# A nanobody against a DUF6894 family protein

The target is a DUF6894 family protein from an unclassified Bradyrhizobium, or possibly one domain of it.

Target sequence: MARYFFHSKNGKVTLDEEGLELADIDAVREEAYFFGRETVWATPVSEFWAGESQSVWVTDGPNATGETILRLELSATSSP

Starting nanobody, numbered sequentially along the chain: EVQLVESGGGLVQAGGSLRLSCVASGISVRDSALAWYRQPPGNERDWVATIVDDIILYADSVKGRFTVSRDNAKNTLYLQMNSLEPEDTATYYCWDQFNIIWGQGTLVTVSS

The two are predicted to dock like this:
Amino acid sequence: MARYFFHSKNGKVTLDEEGLELADIDAVREEAYFFGRETVWATPVSEFWAGESQSVWVTDGPNATGETILRLELSATSSP
Amino acid sequence: EVQLVESGGGLVQAGGSLRLSCVASGISVRDSALAWYRQPPGNERDWVATIVDDIILYADSVKGRFTVSRDNAKNTLYLQMNSLEPEDTATYYCWDQFNIIWGQGTLVTVSS
Repeated sequence: MARYFFHSKNGKVTLDEEGLELADIDAVREEAYFFGRETVWATPVSEFWAGESQSVWVTDGPNATGETILRLELSATSSP
Repeated sequence: EVQLVESGGGLVQAGGSLRLSCVASGISVRDSALAWYRQPPGNERDWVATIVDDIILYADSVKGRFTVSRDNAKNTLYLQMNSLEPEDTATYYCWDQFNIIWGQGTLVTVSS
């Protein structure tokens, strides 16, 4: 068991101070997947295309301290 | 590829100042989640500061003395270190949280 911290950047940066106790890397990957779905994919279409790339990333310290365990990124490219 | 190159380290007297630079390539310093870490001789790396968009956070031990900034045109992250103390002696590293990349480090030695 260790404590992991889930942050998001989707037009606004939200840093996790509390974290979540998880058993292993598979639990971290699963939680990150659902966290990304609930934050990044929940962005309204107009806000998504108006903004920069979206990210969820997990660290082993609060408020984006510590080392990055994993990152999920959603980005889009379109012709001018 | 992503690359971070630190510079600006050196020998300085206690009470002095130094500015460290971290020149990035392969990423934009404006768009990434960046941090400064330091590793005192014989010890583990300690967090110094984090900058993500407009959010800047500092370790308690450096608040009021150290300032992080960016120059987007030069794609460079800075660490301004004032009122340096001997316990600030360390190798300072630039860290890109998004790409999981460390720079090579730059040595700062603070003498009394």

All structures and effects on binding described here come from computation, not experiment.

## Contacts around the target's V13 and A64

The starting nanobody is the reference for the first design, A33→G/I55→Q/I100→L. Its A33 rests against the target's W57, I55 against V13 and L15, and I100 against T68. Together the mutations are predicted to be very harmful. The model cannot place the binder with confidence, so the new contacts are unknown. Losing a methyl group beside a tryptophan and putting an amide against nonpolar residues are both plausible costs.

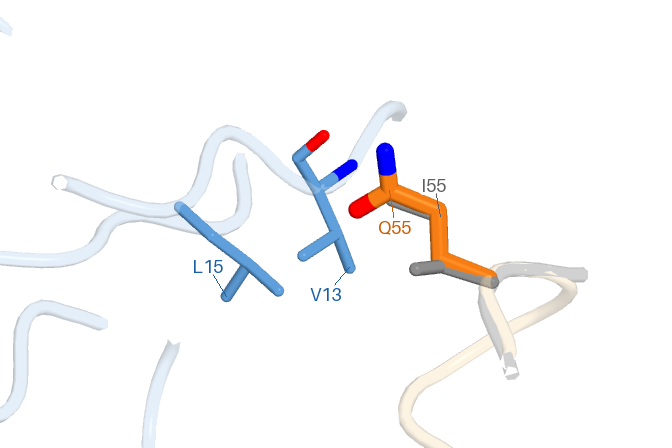
The binder's I55→Q beside the target's V13 and L15, with the old side chain gray, the new one orange and target residues blue. These views use one predicted model apiece and draw its polar contacts as dashes; only those that persist from model to model count as bonds in the text.

T50→N changes a CDR2 threonine that only grazes the target's A64. This design is predicted to bind more tightly and becomes the reference. N50 hydrogen-bonds to the backbone of the target's N63 and A64, probably because its amide reaches farther than the threonine hydroxyl. The gain comes despite the loss of a backbone hydrogen bond between the binder's F98 and the target's R71.

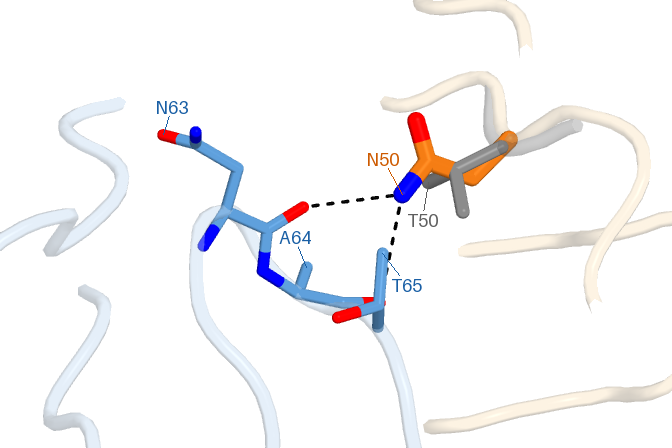
The binder's T50→N with the target's N63, A64 and T65.

In CDR3, Q97→M replaces a glutamine that hydrogen-bonds to the target's W57 and the backbone of A64, packs against A64, and bonds through its own backbone to T68. The mutation is predicted to be harmless but brings no gain, and the reference stands. M97 lies against W57 and A64 and keeps the bond to T68. Nonpolar packing apparently makes up for the lost side-chain hydrogen bonds.

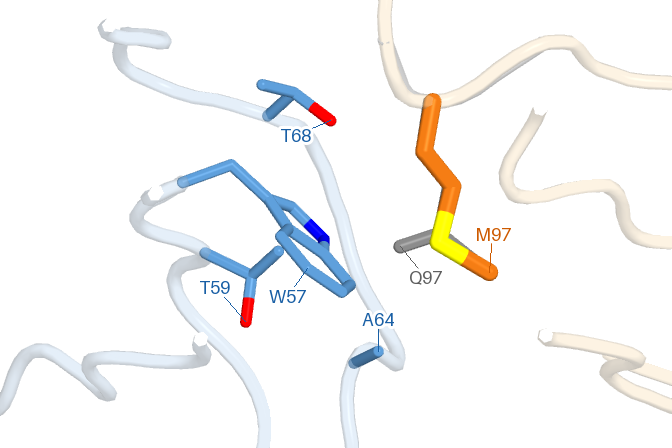
The binder's Q97→M among the target's W57, T59, A64 and T68.

D31→T/I55→V/Q97→M combines that mutation with two others. In the reference, D31 just brushes the target's K9, I55 contacts V13, and Q97 bonds to W57, A64 and T68. By the model, this design is more likely to bind, and it becomes the reference. T31 lightly touches K9 and E52, V55 still meets V13, and M97 packs as it did alone. The binder's R30 gains a salt bridge to the target's E52, while A33 loosens against W57. D31 lay close to E52 in the starting complex, so removing its negative charge may help, although no design isolates that effect.

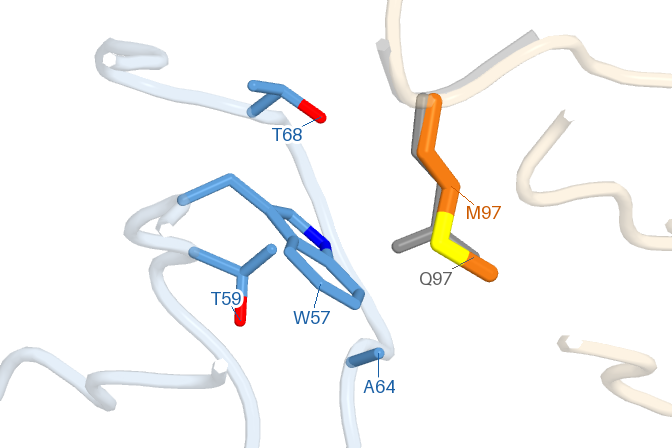
The binder's Q97→M, in the triple mutant, near the target's W57, T59, A64 and T68.

T31→L/N50→L/I100→M alters one residue in each CDR. T31 has only glancing contact with the target's K9 and E52, N50 now bonds to the backbone of N63, and I100 sits on T68. The combination is predicted to be helpful and is carried forward as the reference. L31 packs against E52, L50 against A64, and M100 against both T68 and L70. Larger or longer nonpolar side chains seem to cover more of the target, with the flexible methionine reaching a leucine that isoleucine misses.

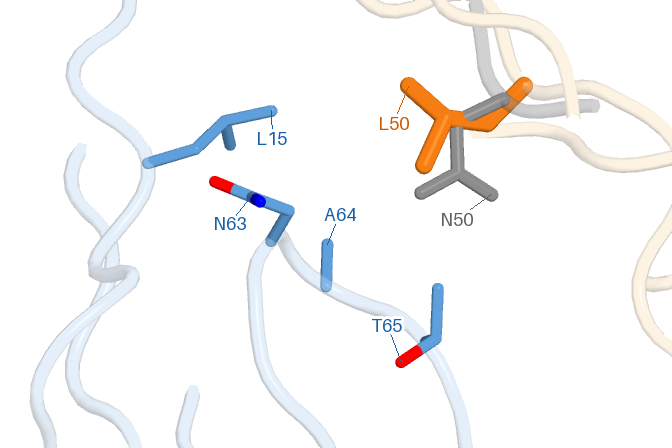
The binder's N50→L beside the target's L15, N63, A64 and T65.

L50→N restores asparagine in place of the leucine lying on the target's A64. Predicted binding is essentially unchanged, and the reference keeps L50. N50 again bonds to the backbone of N63 and A64, so hydrogen bonding and packing appear about equally useful here. The preceding gain therefore probably owes more to L31, M100 or both.

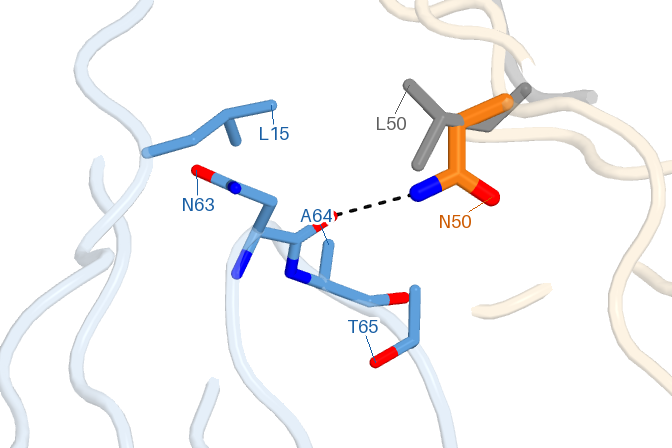
The binder's L50→N with the target's L15, N63, A64 and T65.

## The target's K9 and W57 and their surroundings

In L50→S/D53→Q/M97→T, the outgoing L50 contacts the target's A64. D53 forms a salt bridge with K9 and packs against K9 and V13, while M97 lies on W57 and A64 and bonds through its backbone to T68. The design is predicted to bind much more weakly and is discarded. No reliable complex emerges. Glutamine cannot supply the charge that pairs with K9, and serine and threonine may be too short to replace the lost packing.

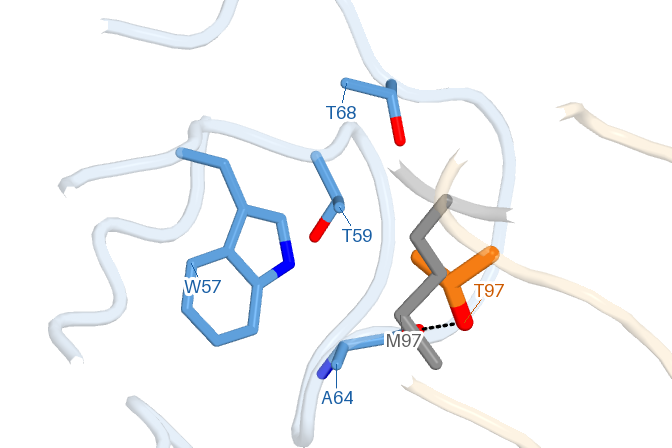
The binder's M97→T near the target's W57, T59, A64 and T68.

R30→S/D53→E/M97→P changes the binder's salt-bridge partners for the target's E52 and K9, along with the methionine on W57 and A64. The model makes this design far less likely to bind. Its placement is uncertain, leaving only chemistry as a guide: serine removes a positive charge, glutamate extends a negative one, and proline constrains the CDR3 backbone.

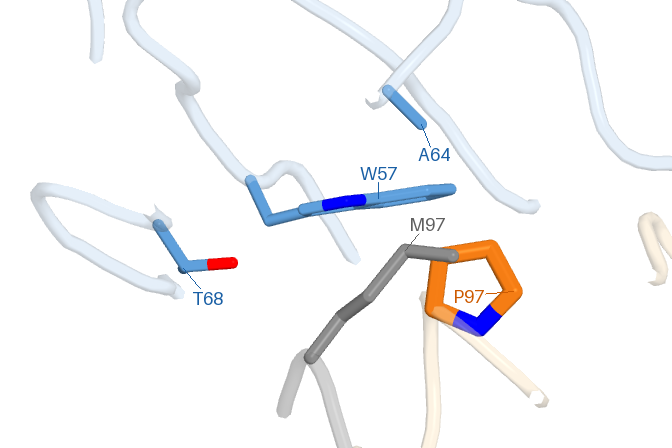
The binder's M97→P beside the target's W57, A64 and T68.

D53→N/L57→N/F98→W replaces the aspartate paired with the target's K9, the leucine on N63, and a phenylalanine nestled among K9, S55, W57 and R71. A large loss of binding is predicted, with no trustworthy arrangement of the two proteins. Asparagine cannot preserve the salt bridge, and tryptophan may be too bulky for the space F98 occupies, but their effects cannot be separated.

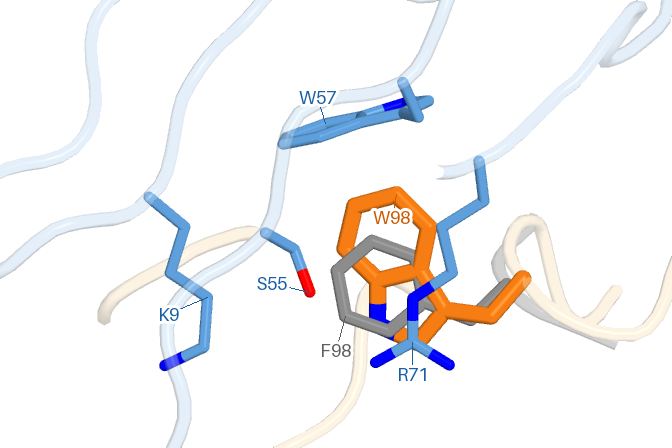
The binder's F98→W, laid onto the reference pose, among the target's K9, S55, W57 and R71.

L50→W/L57→H/F98→Y puts new rings where the binder's leucines meet the target's A64 and N63, and adds a hydroxyl to the ring beside K9, S55, W57 and R71. These mutations are predicted to be strongly harmful. Again the model settles on no dependable complex. The salt-bridging residues are unaltered, so crowding or poorly placed polar groups are more likely causes.

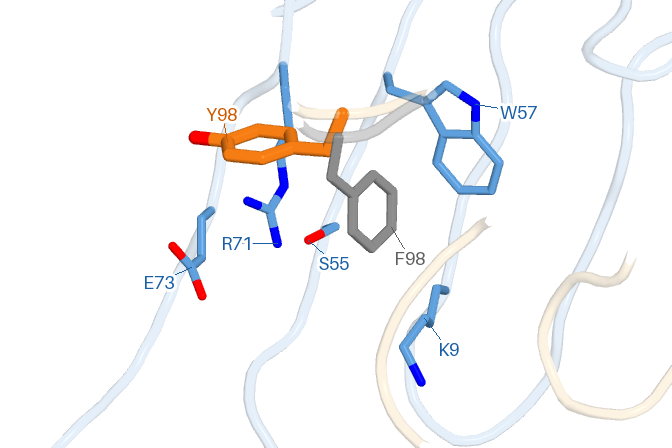
The binder's F98→Y, laid onto the reference pose, with the target's K9, S55, W57, R71 and E73.

With R30→F/L50→W/D53→G, the residues replaced are those pairing with the target's E52, resting on A64 and pairing with K9. This design is much less likely to bind, by the model, and its contacts cannot be assigned with confidence. Neither salt bridge can form, and the tryptophan may crowd a site that accommodates leucine or asparagine.

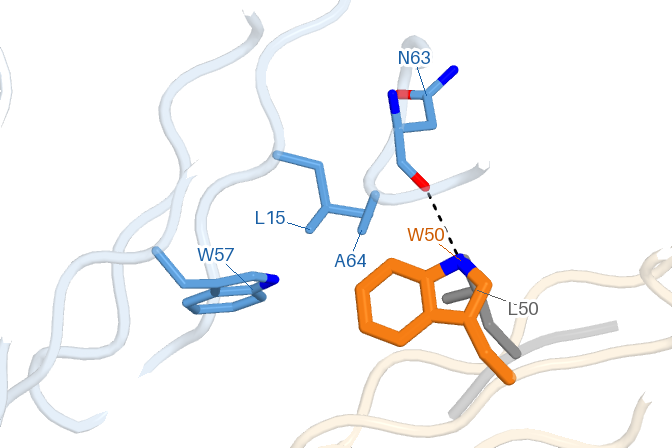
The binder's L50→W near the target's L15, W57, N63 and A64.

R30→S/D53→E/L57→S again changes the partners of the target's E52 and K9, this time with the leucine that covers N63. Binding is predicted to be far weaker, so the reference is retained. Neither serine makes a lasting contact. E53 keeps the salt bridge to K9 and the packing on K9 and V13, but its charge comes close to the target's E52. That repulsion, with R30 no longer there to offset it, may add to the cost of the missing contacts.

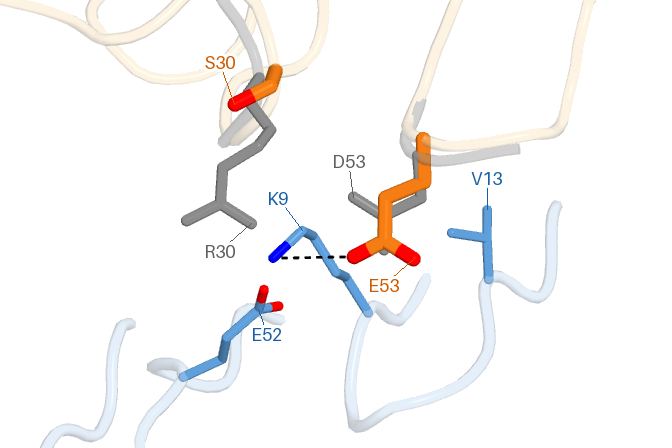
The binder's D53→E and R30→S with the target's K9, V13 and E52.

M97→P alone replaces the methionine that packs against the target's W57 and A64 and shares a backbone hydrogen bond with T68. It is predicted to be severely harmful. P97 keeps the hydrogen bond, presumably through its carbonyl, but loses the packing. The binder's D53 also stops packing against the target's K9, and F98 against S55. Since glutamine and methionine both serve here, the position seems to need a long, flexible side chain, and proline may also shift its neighbors. This mutation could by itself explain the loss in the earlier triple mutant containing it.

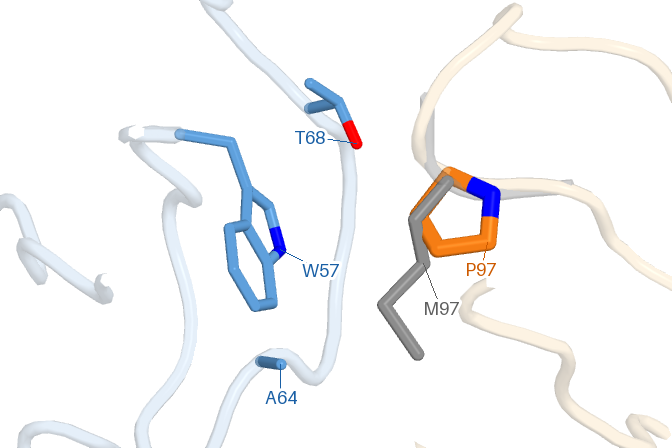
The binder's single mutation M97→P beside the target's W57, A64 and T68.

## CDR1 and the neighboring loops

S28→N changes a CDR1 serine with no persistent target contact. The mutation is predicted to be harmless, with no benefit, and is not kept. N28 makes no steady contact either, as expected for an exchange of small polar residues outside the interface.

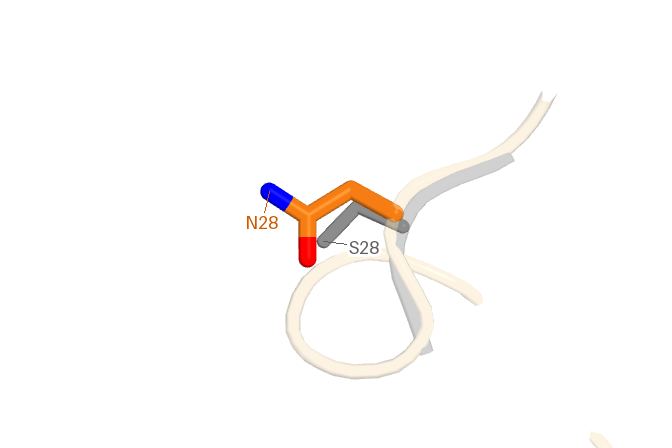
The binder's S28→N, with no target residue near enough to be drawn.

A33→Y/V55→L/L57→T involves an alanine that now only skims the target's W57, the valine on V13 and the leucine on N63. The resulting nanobody is predicted to bind much more weakly, and the model finds no convincing position for it. A tyrosine may not fit where alanine already reaches W57, although either CDR2 mutation could also be responsible.

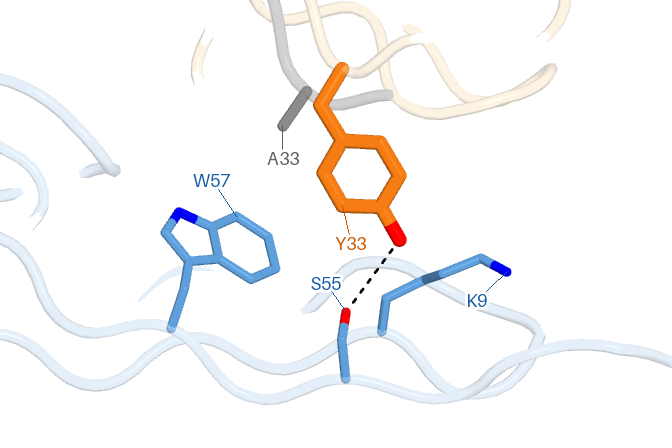
The binder's A33→Y near the target's K9, S55 and W57.

## CDR2 and CDR3 along the target's strands and loops

In V52→I/L57→K/F98→Y, the original V52 touches the target's V13 and W57, L57 touches N63, and F98 touches K9, S55, W57 and R71. By the model, binding becomes far less likely. I52 keeps both contacts, and K57 reaches L15 as well as N63. Y98, however, packs only against W57 and R71, and the binder's M97 loses contact with W57. The added hydroxyl may displace the ring and disturb CDR3, though the other mutations are not ruled out.

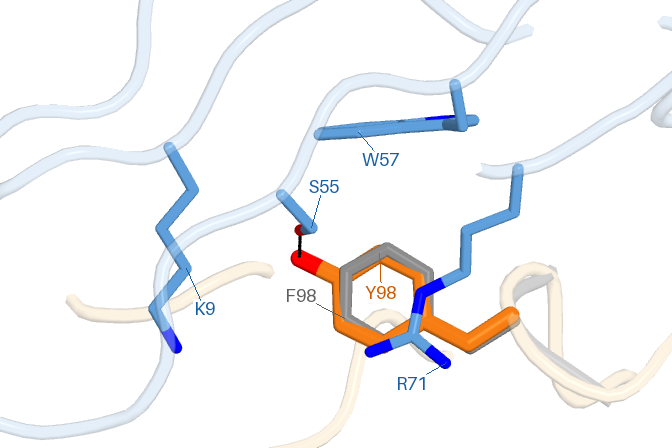
The binder's F98→Y among the target's K9, S55, W57 and R71.

L50→V/W95→E/M100→G shrinks three side chains: L50 on the target's A64, W95 in light contact with G66, E67 and T68, and M100 on T68 and L70. The set is predicted to be very harmful. V50 only grazes L15, N63, A64 and T65, E95 just reaches G66, and G100 has no stable contact. The binder's A33 regains its packing on the target's W57, but this is evidently too little to offset what is probably a broad loss of nonpolar contact.

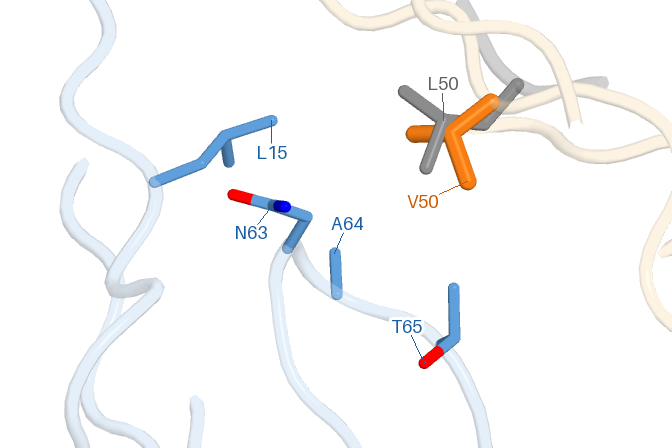
The binder's L50→V with the target's L15, N63, A64 and T65.

F98→I changes only the phenylalanine lying among the target's K9, S55, W57 and R71. Much weaker binding is predicted, and no reliable complex is found. Isoleucine is also nonpolar, so hydrophobicity alone appears insufficient. A flat ring probably fits better between the tryptophan and the long lysine and arginine side chains. Tyrosine and tryptophan also appear in poorly rated designs, though always with other mutations.

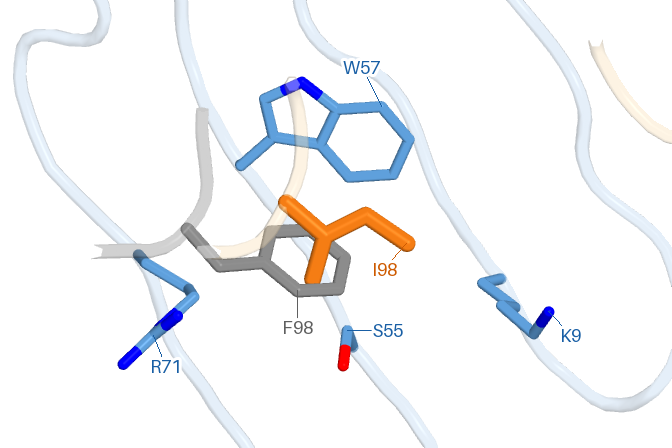
The binder's F98→I beside the target's K9, S55, W57 and R71.

## What the interface favors

The best design is the standing reference, which differs from the start by D31→L/T50→L/I55→V/Q97→M/I100→M. It is predicted to bind much more tightly than the starting nanobody, with a confidently modelled interface.

Its sequence: EVQLVESGGGLVQAGGSLRLSCVASGISVRLSALAWYRQPPGNERDWVALIVDDVILYADSVKGRFTVSRDNAKNTLYLQMNSLEPEDTATYYCWDMFNMIWGQGTLVTVSS

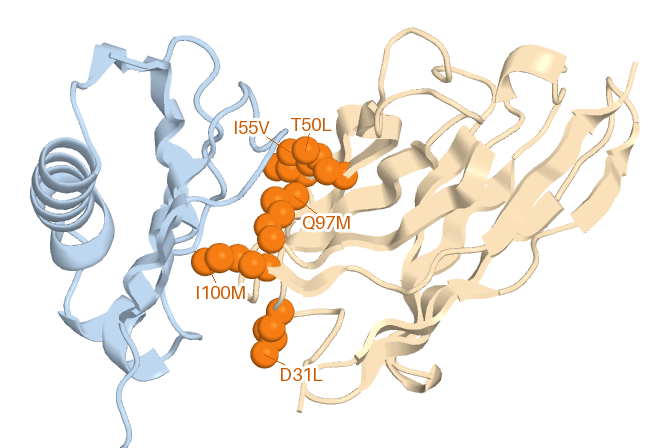
The final complex, with the target pale blue, the binder pale orange and side chains that differ from the start as orange spheres.

The predictions favor a binder that surrounds the target's W57 with phenylalanine at 98, a long methionine or glutamine at 97, and valine at 52. Isoleucine at 98 and proline at 97 are the clearest things to avoid, since each alone causes a large predicted loss.

Along the target's loop from N63 to T68, the model accepts leucine for packing or asparagine for backbone hydrogen bonds at binder position 50. L57 covers N63, the framework's W47 rests on T65, Y37 bonds to the backbone of G66, and M100 spans T68 and L70. On the other side, the favored design pairs R30 with the target's E52 and D53 with K9, places uncharged L31 against E52, and sets V55 on V13.

Evidence from combined mutations is less certain, but it argues for keeping both salt bridges and holding extra negative charge away from the target's E52. It also counts against bulky rings at binder positions 33 and 50, anything larger than phenylalanine at 98, and short side chains at 57 and 100.